Engineer: The target is cytochrome c from Gammaproteobacteria.

Target sequence: MNKYLFFLLVAVSSTSLLAADDEPQAIADMSALMTRIIQPTSDAVFYVSRFPPEDDAAWRELENKTLMLAEAANLLLIPGYKRLTEQWLQDTVLMRDASVRAWQAAKNQDLDALMELNNDLYTSCENCHTATR

Starting minibinder: MSKSDLRRTIIPQQRGDEIEVNLIVWVEDEDGNVHVGFLRVSQEVDEDEKYTFDQIEEMLLDEIEEKVQEWLDELEEELEQ

The predicted pose of the binder on its target:
């Protein structure tokens, strides 16, 4: 009777559902990640000099968008999005580093810093898209 | 594909004696695939002359449109293969 209860507990615990719940998953295809998250948040940086934030609420919105862009670079490293090349990692790190600097500049309301990093952000996008073709 | 179906991000800047426009262009083909291009045009200017972003875009407008059309033509040829 005790051995029968022990086997039931072992059989129940052998289901591996908890391990699957911890893995990150790509939810959308790459096109949706690029056009719905990365493009609109990177555009907020690219257009900052032509459409500078005019008040604290606009600066907070830019801070939020640049944070979203920086975290989206981490999404490019999860299964379903990442490519298994050193170039993919290098280009993704360039994008993330530029985006983190943009986020920090937005927190400081530092328009000059945002304008200076535009080339770095553009280059990171260009490098990856040229490499993947 | 036509230029009217194309989305653009237009990034003008001046760095000393050079004005430039960096472009990101997107177009969706008839199958729903999105194609992205990274284009650049530039010209030399007097480094003592400062231009607004709108002026830089206007000064490079013809070169921008030529570059975009070249990219669209290359894309259309590639898709016909």
């Amino acid at each position: 009777m005790n051995k029968y209860l022990f086997f039931l507990l072992v059989a129940v615990s052998s289901t591996s559902l908890l391990a699957a719940d911890d893995e990150p998953q790509a939810i959308a295809d790459m096109s949706a990640l690029m056009t719905r998250i990365i493009q609109p948040t990177s555009d907020a940086v690219f257009y900052v000099s032509r459409f500078p934030p005019e008040d604290d609420a606009a600066w907070r919105e830019l801070e939020n968008k640049t944070l979203m862009l920086a975290e989206a670079a981490n999404l490019l490293l999860i299964p379903g999005y990442k490519r298994l090349t050193e170039q993919w990692l290098q280009d993704t790190v360039l994008m993330r580093d530029a985006s983190v600097r943009a986020w920090q500049a937005a927190k400081n309301q530092d328009l000059d810093a945002l304008m200076e990093l535009n080339n770095d952000l553009y280059t990171s996008c260009e490098n990856c898209h040229t490499a993947t073709r | 594909m036509s230029k009217s179906d194309l989305r653009r991000t237009i990034i003008p800047q001046q760095r000393g004696d050079e004005i430039e426009v960096n472009l990101i262009v997107w177009v969706e083909d008839e199958d729903g695939n999105v194609h992205v291009g990274f284009l650049r045009v530039s010209q030399e200017v007097d480094e003592d002359e400062k231009y607004t972003f709108d002026q830089i875009e206007e000064m490079l407008l013809d070169e921008i449109e030529e570059k975009v059309q070249e990219w669209l033509d290359e894309l259309e040829e590639e898709l016909e293969q």

Analyst: All structures and binding effects here are computed predictions, not measurements.

Engineer: The first round combines T9N and I24T. Binder Thr9 hydrogen-bonds to target Asp43 and rests against it, Phe46 and Tyr47, while binder Ile24 contacts target Phe46 and Tyr122. What do these substitutions do to binding?

Analyst: They are predicted to impair it severely, so the starting design remains our template. No reliable binding arrangement emerges. More polar side chains probably suit this aromatic patch poorly, though neither substitution can be blamed individually.

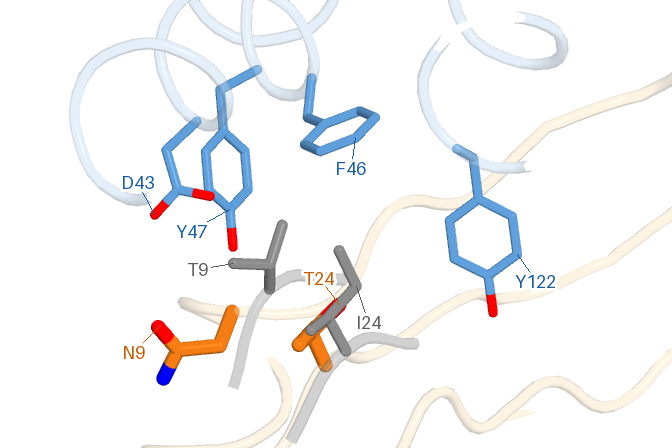
T9N and I24T overlaid on the template's pose, with old side chains gray, new ones orange, and target Asp43, Phe46, Tyr47 and Tyr122 blue. These views use one predicted model apiece and draw its polar contacts as dashes; the discussion ignores those that don't recur across predictions.

Engineer: On the binder's second strand, Trp26 leans against target Gln39. Is W26Y predicted to improve on the template?

Analyst: No, it is roughly equal and is not kept. Tyrosine also meets Gln39, suggesting that a smaller ring suffices.

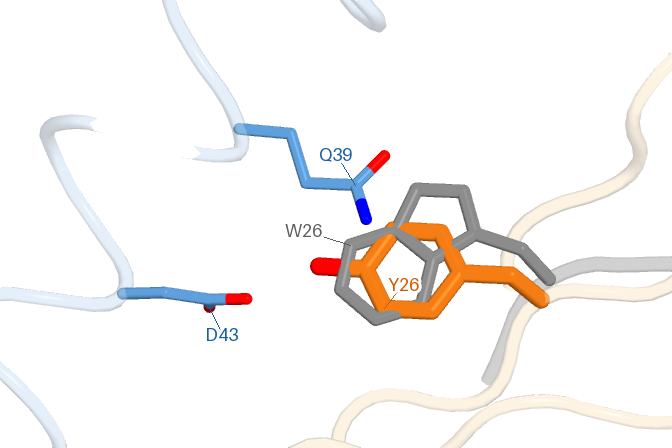
W26Y with target Gln39 and Asp43.

Engineer: Next come R15Y and F38K. Binder Arg15 grazes target Asn119, and binder Phe38 lies against target Tyr122, Cys125, Glu126 and His129. Is this variant a stronger binder?

Analyst: No, it is predicted to be far weaker, with no dependable placement on the target. Trading a well-packed ring for a charged chain is the likelier cause, but R15Y may contribute.

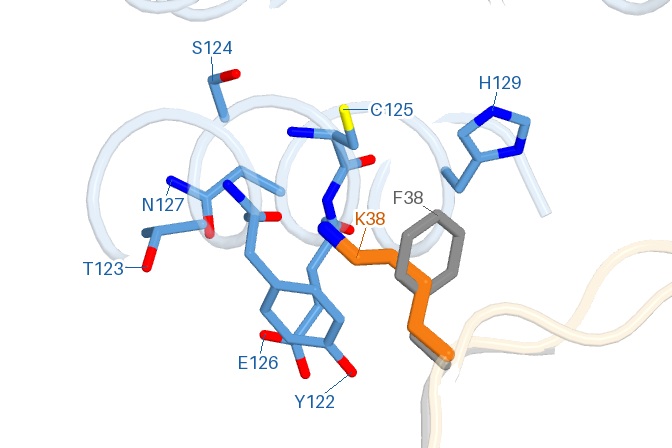
F38K overlaid on the template's pose, with target residues including Tyr122, Cys125, Glu126 and His129.

Engineer: The backbone of binder Ile10, on the first strand, hydrogen-bonds to target Tyr47. Is I10V bad news for binding?

Analyst: Neither good nor bad, as modelled. The bond survives, plausibly because it needs no particular side chain. Binder Val34 also picks up a contact with target Thr35, but the template stays.

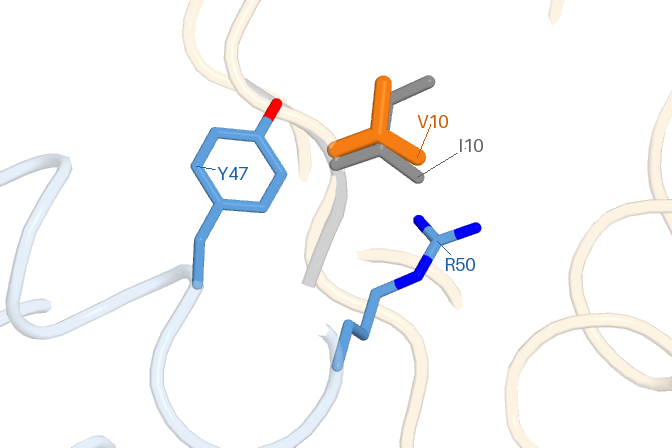
I10V with target Tyr47 and Arg50.

Engineer: In the binder's helix, Phe53 sits against target Ser49 and Arg50. Explain what F53Y does to binding.

Analyst: It leaves predicted binding essentially unchanged. Tyrosine touches the same residues, so its hydroxyl appears to add little.

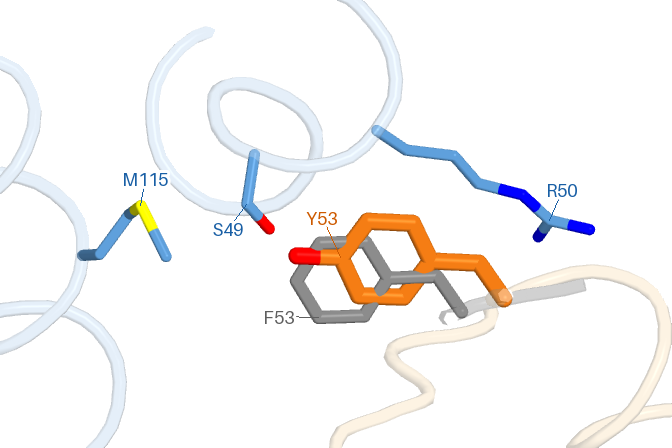
F53Y with target Ser49, Arg50 and Met115.

Engineer: R15K revisits the first-strand arginine that skims target Asn119. Is it expected to be an improvement?

Analyst: No, it comes out about level. Lysine keeps the positive charge and the same marginal contact, which probably explains the similarity.

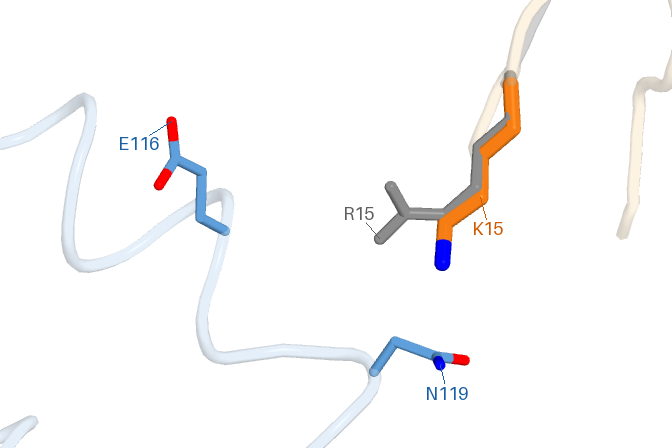
R15K with target Glu116 and Asn119.

Engineer: Binder Leu39, on the third strand, makes a backbone hydrogen bond to target Tyr122. Does the L39K variant bind more strongly?

Analyst: No, it is predicted to bind about as well, and we keep the starting design. The backbone bond persists, apparently indifferent to this side-chain swap. Binder Arg8 gains a backbone bond to target Tyr47 without evident benefit.

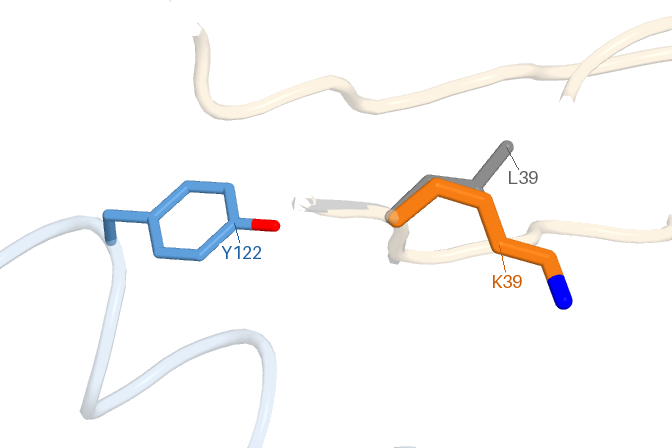
L39K with target Tyr122.

Engineer: V36W and Q43G both alter the third strand. Binder Val36 touches target His129, while binder Gln43 has no consistent target contact. Is the pair bad news?

Analyst: No, it is good news for predicted binding, and this variant becomes the template. Trp36 retains target His129 and also reaches Met34, Thr35 and Gln39, while binder Gly43 finds no steady partner. The large indole probably covers helical surface that valine cannot reach, although this round does not separate the substitutions.

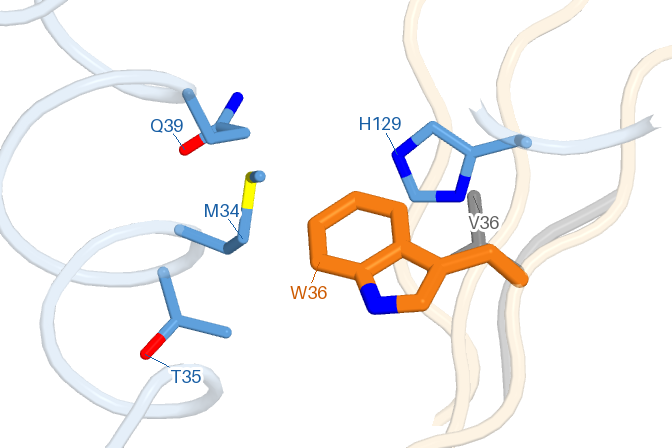
V36W with target Met34, Thr35, Gln39 and His129.

Engineer: Asp54 in the binder's helix forms a salt bridge with target Arg50 in the starting design, but only brushes it in this template. What does D54W do to binding?

Analyst: It enhances predicted binding and joins the template. Trp54 hydrogen-bonds to the backbone of target Arg50 and lies against Arg50 and Phe51. A broad ring with a hydrogen-bond donor seems more useful here than a loosely engaged carboxylate.

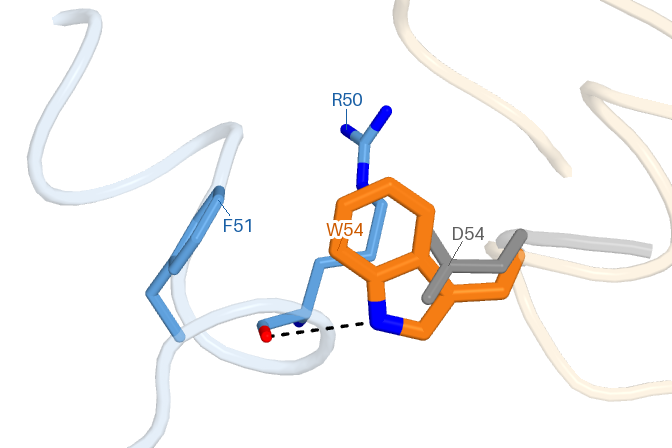
D54W with target Arg50 and Phe51.

Engineer: Binder Pro12, on the first strand, also rests on target Arg50. Is P12I a predicted improvement?

Analyst: No, it is a large step backward. Isoleucine scarcely reaches Arg50. Binder Trp54 loses its hydrogen bond, binder Phe53 loses a contact with target Met115, and binder Trp26 shifts from target Gln39 to Thr35. Proline's rigid ring may set a strand shape that seats the wider interface.

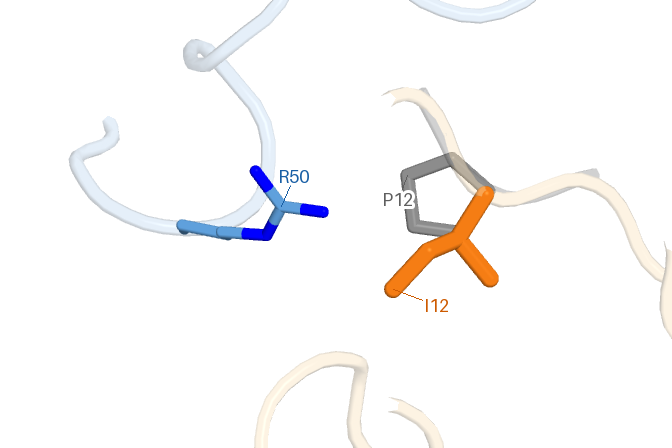
P12I with target Arg50.

Engineer: Binder Phe53 currently contacts target Ser49, Arg50 and Met115. Is the F53S variant a stronger binder?

Analyst: No, its modelled binding is about the same, so phenylalanine stays. Serine hydrogen-bonds to Ser49 and still touches Arg50, but the Met115 contact and binder Trp54's hydrogen bond disappear. The gains and losses may cancel.

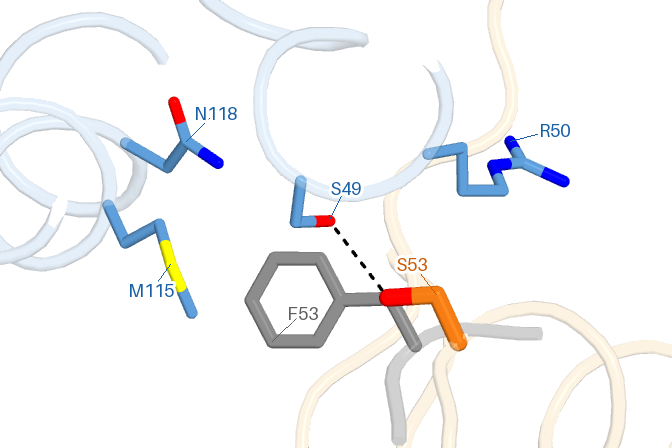
F53S with target Ser49, Arg50, Met115 and Asn118.

Engineer: Further along the helix, binder Glu57 forms a salt bridge with target Arg50. Is E57D bad news for binding?

Analyst: Yes, predicted binding weakens. Aspartate still makes the salt bridge, so the contacts alone do not explain the loss.

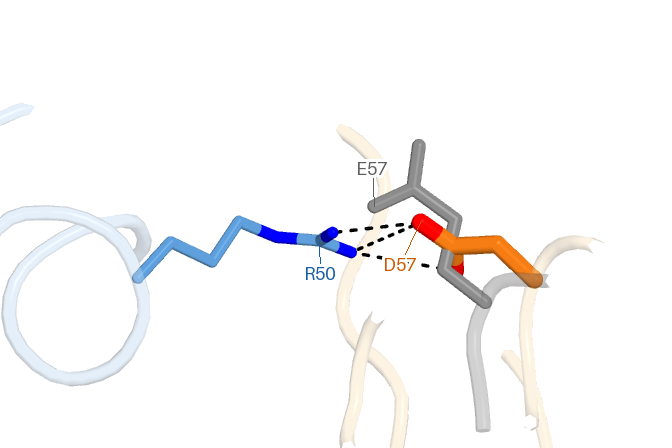
E57D with target Arg50.

Engineer: Now take V34R with E57Q. Binder Val34, on the third strand, touches target Thr35, and binder Glu57 pairs with target Arg50. Explain their effect on binding.

Analyst: They are predicted to impair it greatly. Arg34 keeps Thr35 and hydrogen-bonds to target Gln39, but Gln57 hardly meets Arg50. Despite new hydrogen bonds elsewhere, the binder's first strand loses contacts with target Asp43, Tyr47 and Arg50. Removing the negative charge is a plausible cause, though the bulky arginine could also shift the binder.

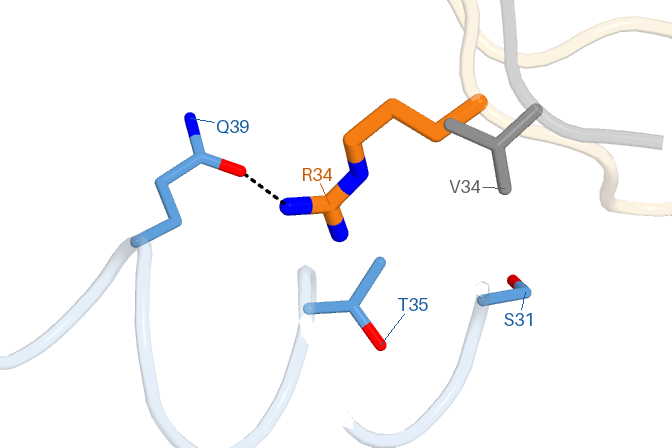
V34R with target Ser31, Thr35 and Gln39.

Engineer: F53D replaces the binder ring lying against target Ser49, Arg50 and Met115. Is it predicted to improve on the template?

Analyst: Yes, it is an improvement and is carried forward. Like serine, aspartate hydrogen-bonds to Ser49 and contacts Arg50. It also puts a negative charge near that arginine and preserves binder Trp54's hydrogen bond, which may be why it gains where serine only breaks even.

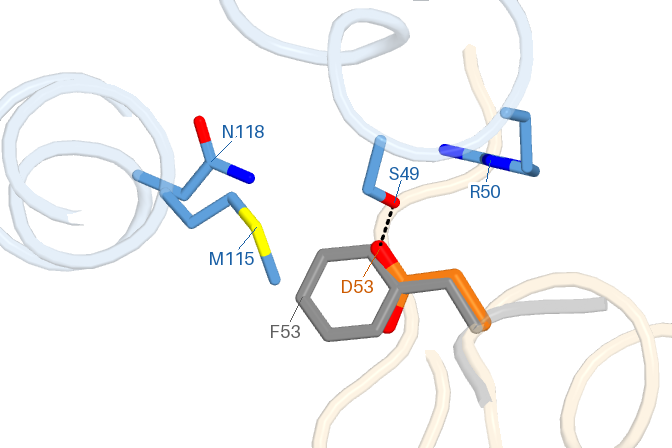
F53D with target Ser49, Arg50, Met115 and Asn118.

Engineer: Binder Thr9 still hydrogen-bonds to target Asp43 and nestles against it, Phe46 and Tyr47. Does T9Y make a stronger binder?

Analyst: No, it is expected to be much weaker and is dropped. No convincing complex emerges, perhaps because the ring cannot fit where threonine sits.

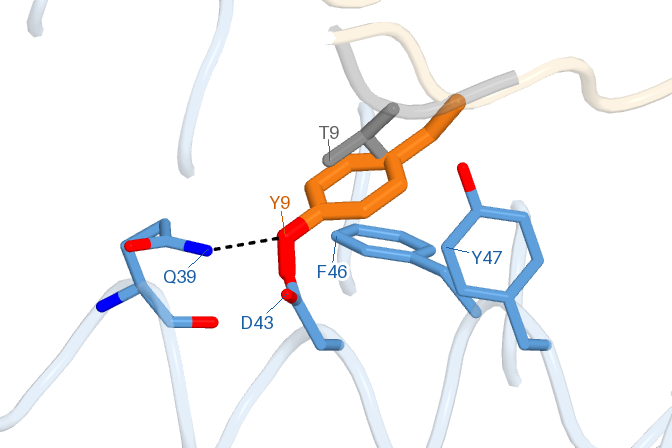
T9Y with target Gln39, Asp43, Phe46 and Tyr47.

Engineer: T9W replaces that same threonine beside target Asp43, Phe46 and Tyr47. Is it bad news for binding?

Analyst: Yes, predicted binding falls sharply, and the binder's placement is again uncertain. Like tyrosine, tryptophan probably crowds the site and forfeits threonine's hydrogen bond.

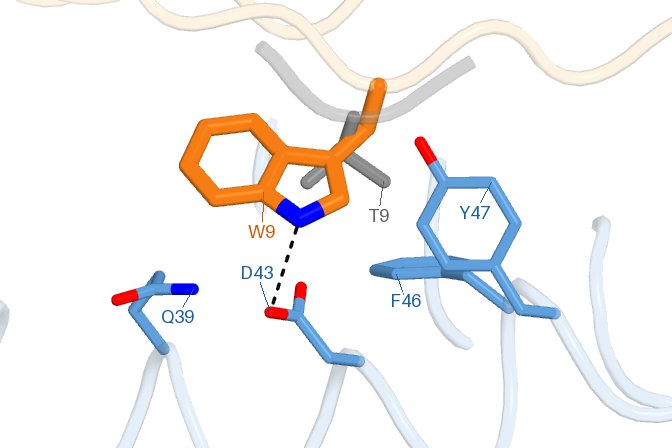
T9W with target Gln39, Asp43, Phe46 and Tyr47.

Engineer: Which design comes out best overall?

Analyst: The one carrying V36W, Q43G, F53D and D54W. It is predicted to bind far better than the starting design, with a confidently modelled interface.

Final sequence: MSKSDLRRTIIPQQRGDEIEVNLIVWVEDEDGNVHWGFLRVSGEVDEDEKYTDWQIEEMLLDEIEEKVQEWLDELEEELEQ

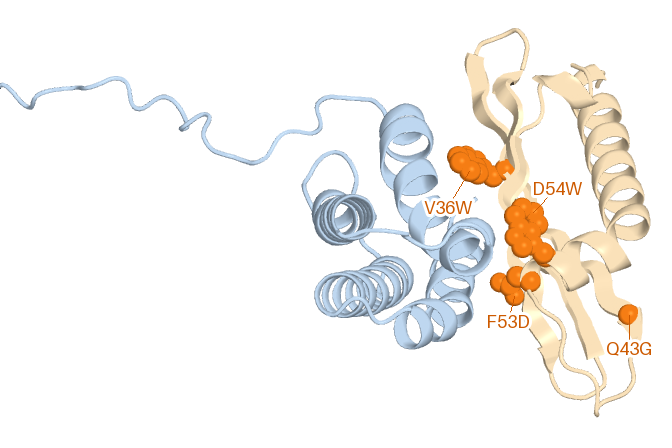
The final complex, with the target pale blue, the binder pale orange and side chains that differ from the start as orange spheres.

Engineer: What does this target want from a binder?

Analyst: The predictions favor hydrophobic strand residues against the target's helices. Binder Ile11 and Ile24 cover target Phe46 and Tyr122, and binder Phe38 lies along the stretch from target Tyr122 to His129. Tryptophan at binder position 36 extends that coverage toward target Met34, Thr35 and Gln39. The outcomes at positions 24, 36 and 38 all come from paired substitutions, so their individual roles are inferred.

Around target Arg50, the predictions favor a mix of packing and negative charge from the binder: proline at 12, aspartate at 53, tryptophan at 54 and glutamate at 57. Beside target Asp43, they favor the small, hydrogen-bonding threonine at binder position 9.

They argue against large rings at 9, isoleucine at 12 and a shorter acid at 57. More tentatively, they disfavor neutralizing 57 or making 24 and 38 polar. Conservative swaps at 10, 15 and 26, and lysine at 39, make little predicted difference.